# Tuning a minibinder against a deazaflavin-dependent oxidoreductase

A phenylalanine at the end of a helix is the landmark of this binding site, which also takes in several tryptophans and a set of arginine-bearing loops. The target is a deazaflavin-dependent oxidoreductase of the nitroreductase family, from the Terrabacteria group, and the binder is an 87-residue protein with three helices.

Target sequence: MSDEVATALAQDRVIDITTVGRRTGEPRRIEIWFHRVDGRYYISGTPGRPRDWYANLVAHPEFTFHLKESATADLPATARPVTDPVEREKVLAGLLAPLSEFTSKPGQELEVWVANSPLVEVTFGSRAR

Starting binder: SRRLRRQLLEVMDRVAERYEEKLEERSERDEEGRDEANERLFEEMEREMREEARRFIERQPRASGREKRELYRLAEQSYEMYRNLLQ

Here is the predicted structure of the unmutated complex.
């Protein structure tokens, strides 16, 4: 991992991802935001509606993570759905805390996010066999 | 000020609520390609948020140029947050 990539992972927020379409098998590239919580990487969104990016990652967890802000790089990545409620609560509390200053409605309903938000952890590199 | 910041965020939150409703309506169909199709809605939300922020900020007769710049920055951060969360 280059120093430029490591710096980007530490400070960037906006990326693209390319996932495998769950029905077509075709690549699907979208702009998306990622989060850092306690040195780990996550992608999430508000509860209550289906997301293609989440469904695609559940069906095919290997994807490409495209840095495009402070560095340009295409990183092989793997998504792990975070399903355990205790882990979800810890991660989502850390993910939501820094966002509270940008809304007039403080106290996002953490319980609802824990129950229903899409949440994956992102790790980099090929899976070892 | 804290009051102006809160009032601006209330404006931004109301726009975001309308677009969240539009996204929910689109998502009721089970079809692949929703993320790509929502791009237009996010572009519309960005435009409307910027217009509403400008309308609010430029009607503040006692806000200094520095205060207005800070409010514009806050509006952009709110848009980015909503773009992030609604993805």
């Amino acid at each position: 991992m280059s120093d430029e990539v490591a710096t980007a992972l530490a400070q960037d927020r906006v990326i693209d991802i390319t996932t495998v379409g769950r029905r077509t098998g075709e690549p699907r590239r979208i702009e998306i935001w990622f989060h850092r919580v306690d040195g780990r990487y996550y992608i999430s969104g508000t509860p209550g509606r289906p997301r293609d990016w989440y469904a695609n990652l559940v069906a095919h967890p290997e994807f490409t993570f495209h840095l495009k802000e402070s560095a340009t790089a295409d990183l092989p990545a793997t998504a792990r759905p975070v399903t355990d409620p205790v882990e979800r609560e810890k991660v989502l509390a850390g993910l939501l805390a820094p966002l509270s200053e940008f809304t007039s409605k403080p106290g996002q309903e953490l319980e609802v996010w824990v129950a229903n938000s899409p949440l994956v952890e992102v790790t980099f590199g090929s899976r070892a066999r | 000020s804290r009051r102006l910041r809160r009032q601006l965020l209330e404006v931004m939150d109301r726009v975001a609520e309308r677009y969240e409703e539009k996204l929910e309506e689109r998502s009721e169909r089970d079809e692949e390609g929703r993320d790509e199709a929502n791009e237009r809605l996010f572009e519309e939300m960005e435009r409307e948020m910027r217009e509403e922020a400008r309308r609010f900020i430029e009607r503040q007769p006692r806000a200094s140029g520095r205060e207005k710049r800070e409010l514009y920055r806050l509006a952009e951060q709110s848009y980015e947050m909503y773009r992030n969360l609604l993805q």

Every structure here, and every verdict of stronger, weaker or unchanged binding, comes from computation rather than measurement. Each round mutates the incumbent, meaning the best design so far, and a mutation carries forward only if its variant takes that place.

Round 1. The affinity prediction for L23V is no real departure from the incumbent. Leu23, in the binder's first helix, rests against the target's Arg49, and valine does the same. The smaller hydrophobic side chain appears sufficient, and the starting design stays.

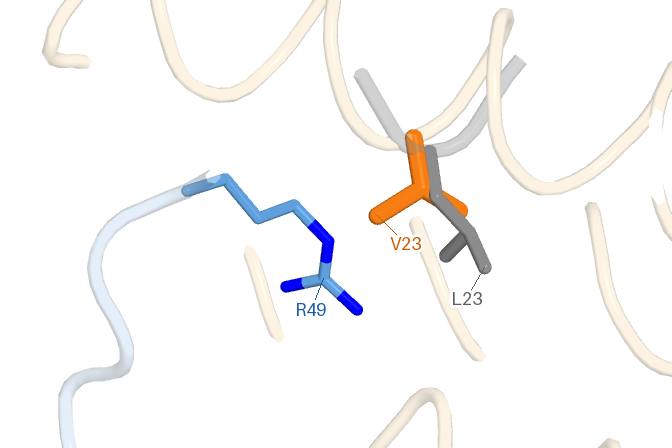
L23V beside target Arg49, with the old side chain in gray, the new one in orange and the target in blue. Dashes in these pictures mark polar contacts in a single prediction; the text goes by what most predictions agree on, which may be fewer bonds.

Round 2. The short version for R83Q/L85D: binding is predicted to be far worse. In the third helix, Arg83 only grazes the target, while Leu85 nestles against target Leu99 and Trp113. The variant cannot be placed on the target with any confidence. A charge in that hydrophobic spot is a plausible cause, but neither mutation is tested alone.

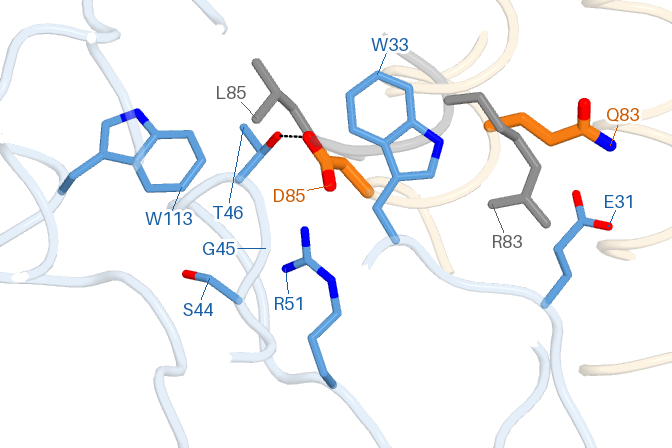
R83Q/L85D with target residues including Glu31, Trp33, Thr46, Arg51 and Trp113.

Round 3. Per the model, R6I probably leaves recognition of the target intact. Arginine and isoleucine at this first-helix position both just brush target Ser104. So marginal a contact may explain why losing the charge matters little.

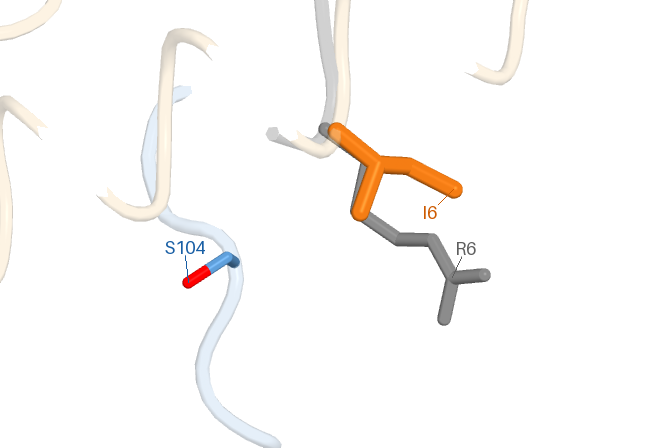
R6I near target Ser104.

Round 4. When you put D13Q into the binder, predicted affinity holds. Asp13, in the first helix, hydrogen-bonds to target Thr103 and Ser104. Glutamine keeps a bond to Ser104 and leans on neighboring Lys105, apparently a fair exchange.

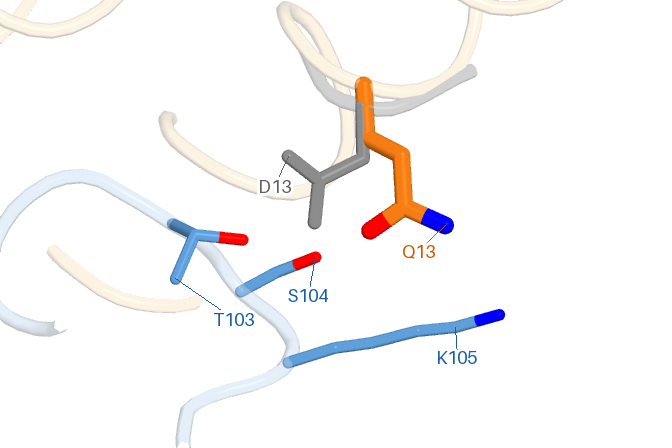
D13Q with target Thr103, Ser104 and Lys105.

Round 5. L74R, compared with the incumbent, is predicted to preserve affinity. Leu74, in the third helix, lies against the target's landmark Phe102, whereas arginine forms a salt bridge with target Glu101. Meanwhile, the binder's Leu9 and Asp13 lose contacts with target Thr103, so gains and losses may cancel.

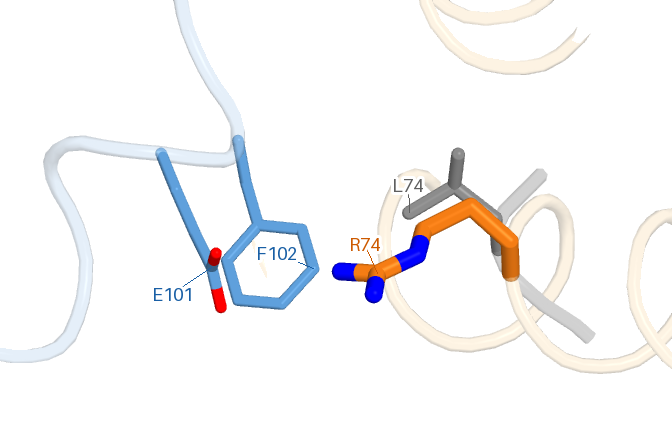
L74R with target Glu101 and Phe102.

Round 6. The affinity prediction for Q87F is a decline from the incumbent. Gln87, the binder's last residue, fits against target Ile32 and Trp33 and hydrogen-bonds to the target backbone at Trp33 and Ser44. Phenylalanine holds on only through its own backbone, and the binder shifts position. A bulky ring with no hydrogen-bonding groups seems poorly suited to this niche.

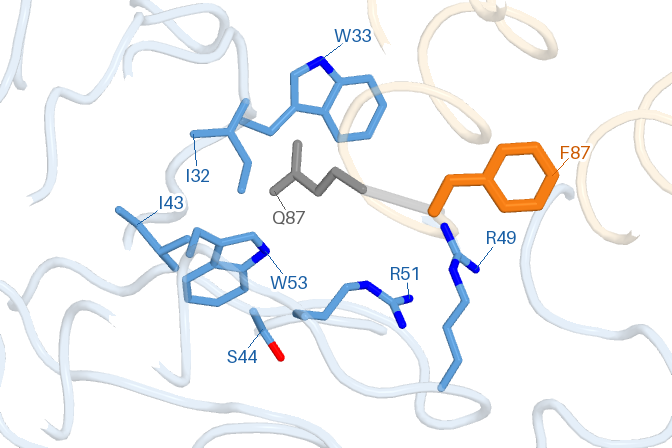
Q87F among target Ile32, Trp33, Ser44, Arg49, Arg51 and Trp53.

Round 7. In short, L85I gives better predicted binding and becomes the incumbent. Isoleucine keeps the backbone hydrogen bonds to target Thr46 and Arg51 and the contact with Trp113, but lies against Thr46 in place of Leu99. Branching closer to the backbone may fit this spot better, even though the binder's loop at Glu32 and Gly33 gives up some contacts.

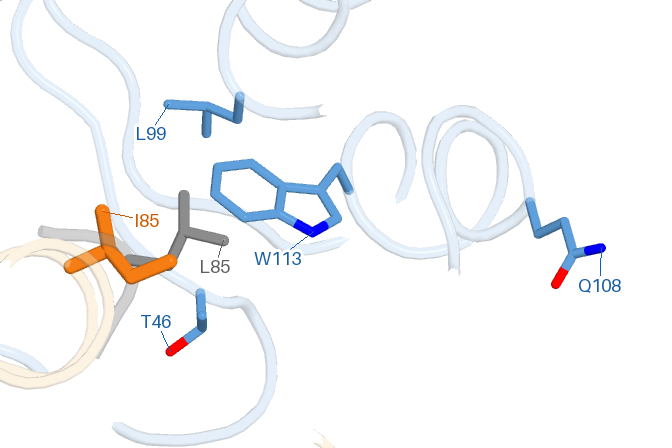
L85I with target Thr46, Leu99, Gln108 and Trp113.

Round 8. According to the model, Q87N probably leaves recognition unchanged, so it is set aside. In the new incumbent, Gln87 touches target Ile30 and bonds through its backbone to target Arg51 and Trp53. Asparagine lets go of Ile30 and Arg51, but touches Ile32 and bonds to the target backbone at Trp33 and Ser44. Either amide seems acceptable here.

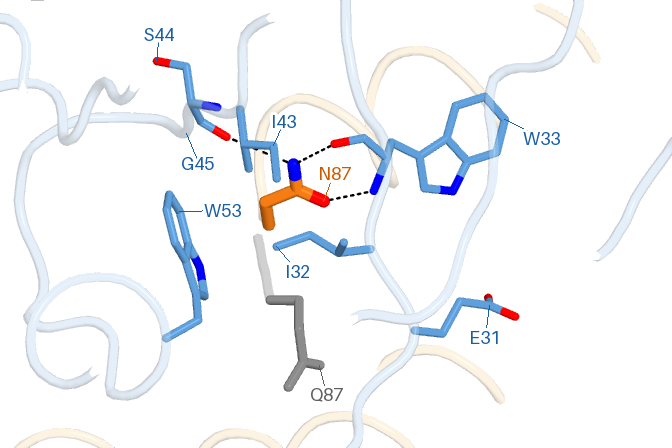
Q87N among target Glu31, Ile32, Trp33, Ser44 and Trp53.

Round 9. Put Q77E into the binder and computed affinity rises, so this mutation joins L85I in the incumbent. Gln77, in the third helix, sits against target Phe102. Glutamate keeps that contact and adds a salt bridge to target Arg13. The gain plausibly comes from adding a complementary charge with almost no change of shape.

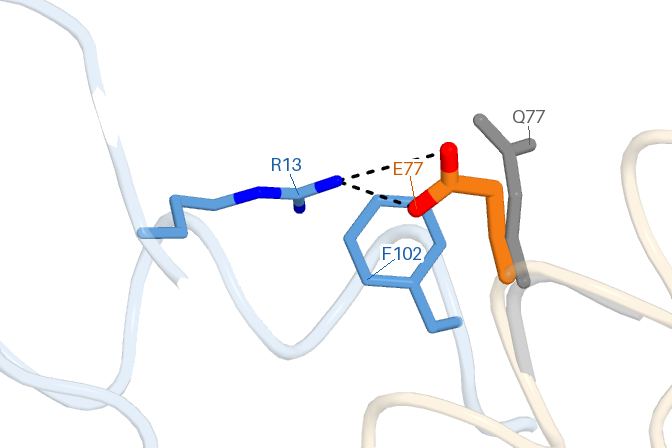
Q77E with target Arg13 and Phe102.

Round 10. Against the incumbent, Y82F is expected to preserve affinity. Tyr82, in the third helix, hydrogen-bonds to target Thr103, while phenylalanine, lacking the hydroxyl, only skims that residue. Either the bond is worth little, or a new contact between binder Met81 and Thr103 compensates.

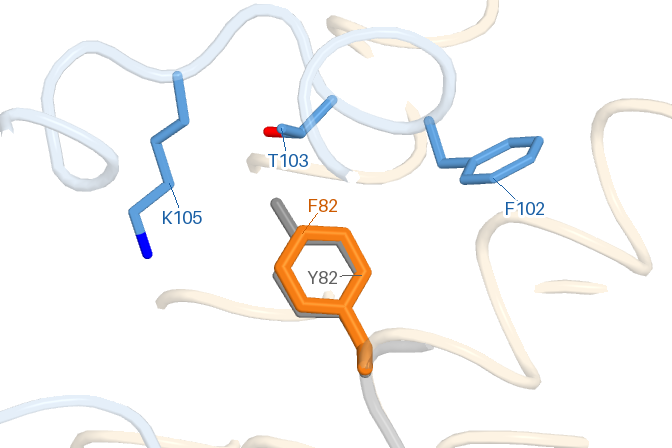
Y82F with target Phe102, Thr103 and Lys105.

Round 11. For E17P/S27L, the prediction is a decline in affinity. Both positions are in the first helix. Proline gives up Glu17's salt bridge with target Lys105, while leucine touches target Arg49 and Pro50 just as Ser27 does. The lost bridge and proline's tendency to disrupt helices are reasonable suspects, though the two mutations cannot be judged separately.

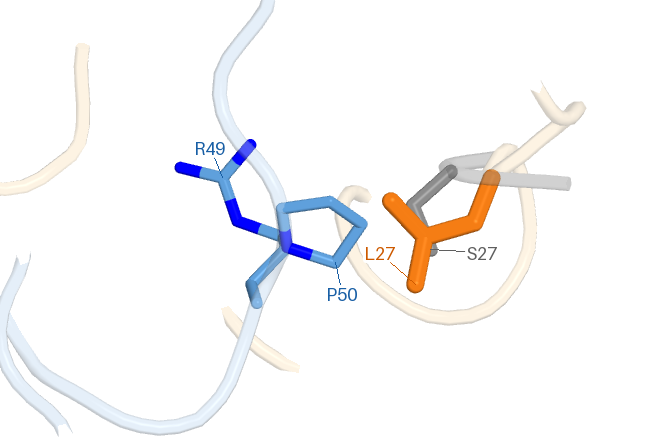
S27L with target Arg49 and Pro50.

Round 12. The short version for D13S: likely no change in modelled binding. Serine drops Asp13's hydrogen bonds to the target loop from Thr103 to Lys105 and hardly reaches Ser104. Together with D13Q, this suggests that those bonds add little, perhaps because water serves the loop about as well.

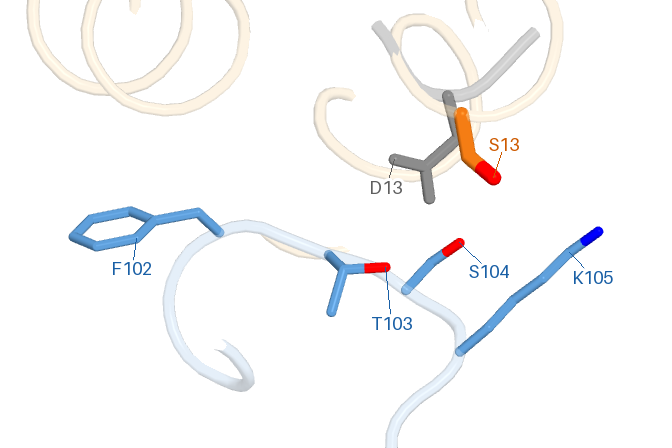
D13S with target Phe102, Thr103, Ser104 and Lys105.

Round 13. Per the model, E20D probably keeps recognition as it is. Glu20, in the first helix, makes only glancing contact with target Thr46 and Pro47. Aspartate forms a salt bridge with target Arg49, but binder Ser27 comes away from Arg49 and Pro50, which may offset the gain.

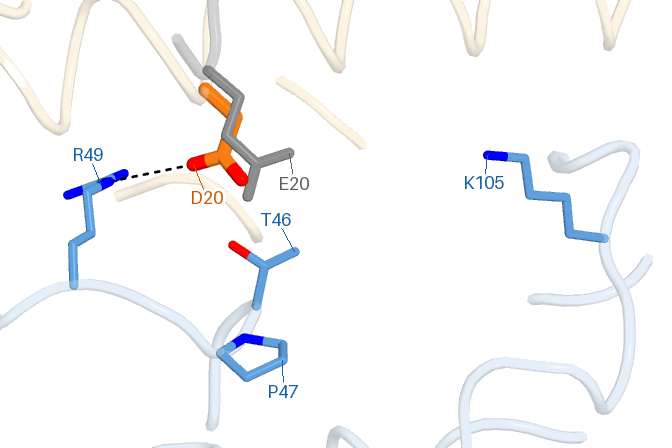
E20D with target Thr46, Pro47, Arg49 and Lys105.

Round 14. When you put L74A into the binder, predicted affinity falls. In this incumbent Leu74 only grazes target Glu101 and Phe102, and alanine makes no lasting contact at all. So small a loss hardly explains the result, although leucine's bulk might also support the binder's own fold.

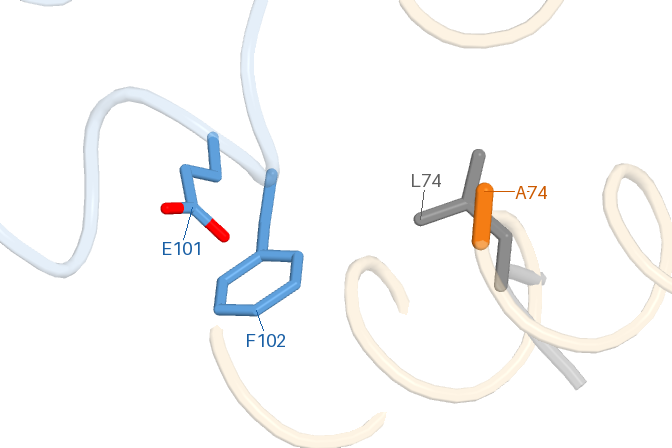
L74A near target Glu101 and Phe102.

Round 15. L23Q, compared with the incumbent, is predicted to reduce affinity sharply. Glutamine keeps leucine's contact with target Arg49 and even adds a hydrogen bond, while binder Ser27 loses touch with that arginine. These contacts do not account for so large a drop. Since valine is tolerated in round 1, the position may need hydrophobic character.

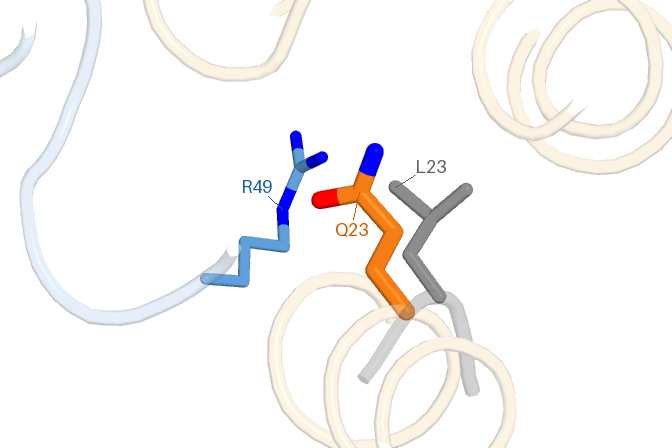
L23Q beside target Arg49.

Round 16. The affinity prediction for L74K is a steep decline. Lysine replaces leucine's light touch with a salt bridge to target Glu101, while binder Leu9 leaves target Phe102 and Thr103, and binder Asp13 loses its bond to Thr103. Arginine makes a similar trade without penalty in round 5, on an earlier incumbent, so positive charge alone cannot explain this.

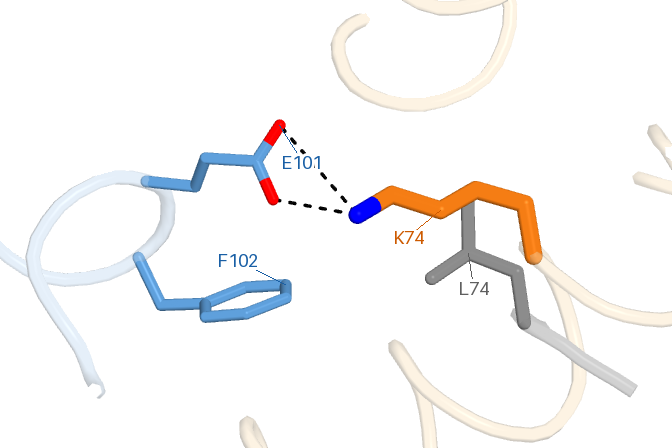
L74K with target Glu101 and Phe102.

Round 17. In short, E80S/Q87N gives better predicted binding, and both mutations are kept. Glu80, in the third helix, touches target Trp33 and sits near the like-charged target Glu31. Serine removes that pairing and hydrogen-bonds to Trp33. Asn87 trades glutamine's contacts with target Ile30 and Ile32 for a bond to the target backbone at Glu31. Elsewhere, the binder's own Glu31 gains a salt bridge with target Arg28, while binder Glu77 loses its bridge to Arg13. Relief of repulsion is an appealing explanation, given that Q87N is neutral on an earlier incumbent, but E80S is never tested alone.

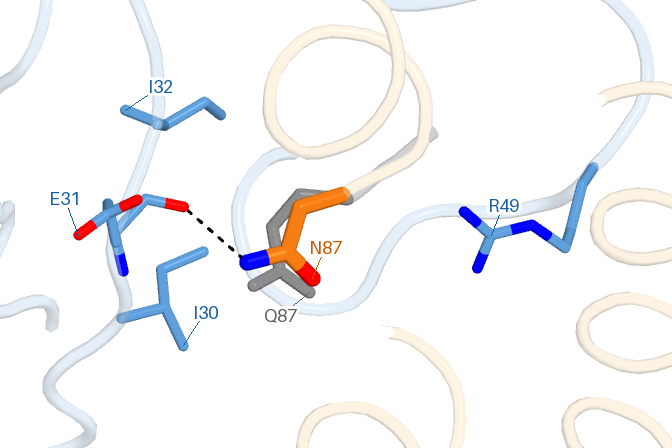
Q87N with target Ile30, Glu31, Ile32 and Arg49.

The best design overall is Q77E/E80S/L85I/Q87N. It ranks far above the start, and its interface is predicted with confidence.

Final binder: SRRLRRQLLEVMDRVAERYEEKLEERSERDEEGRDEANERLFEEMEREMREEARRFIERQPRASGREKRELYRLAEESYSMYRNILN

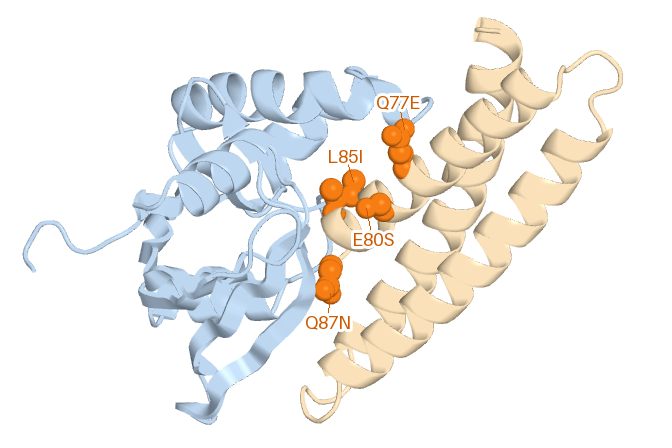
The final complex, with the target in pale blue, the binder in pale orange and the side chains that differ from the start as orange spheres.

What does this target want? The predictions favor an interface built around the binder's third helix and tail. Glu77, Ser78 and Met81 gather around target Phe102, joined by Leu9 from the first helix, while the backbone of binder residues 85 to 87 bonds to target Thr46, Arg49, Arg51 and Trp53. Binder Glu31, Arg34 and Asp35 add salt bridges to the target's charged patch of Arg23, Arg28 and Asp52, though no mutation tests their worth.

Among the binder's side chains, the predictions favor isoleucine at 85, glutamate at 77, and serine at 80 together with asparagine at 87. They also favor leucine or valine at 23, against target Arg49, and leucine is the safest choice at 74. Positions 6, 13, 20 and 82 tolerate the substitutions tried. The choices to avoid are phenylalanine at 87, glutamine at 23, alanine or lysine at 74, and the pairs R83Q/L85D and E17P/S27L. An extra salt bridge or hydrogen bond is no guarantee of better predicted binding, so weigh each one against what the rest of the interface gives up.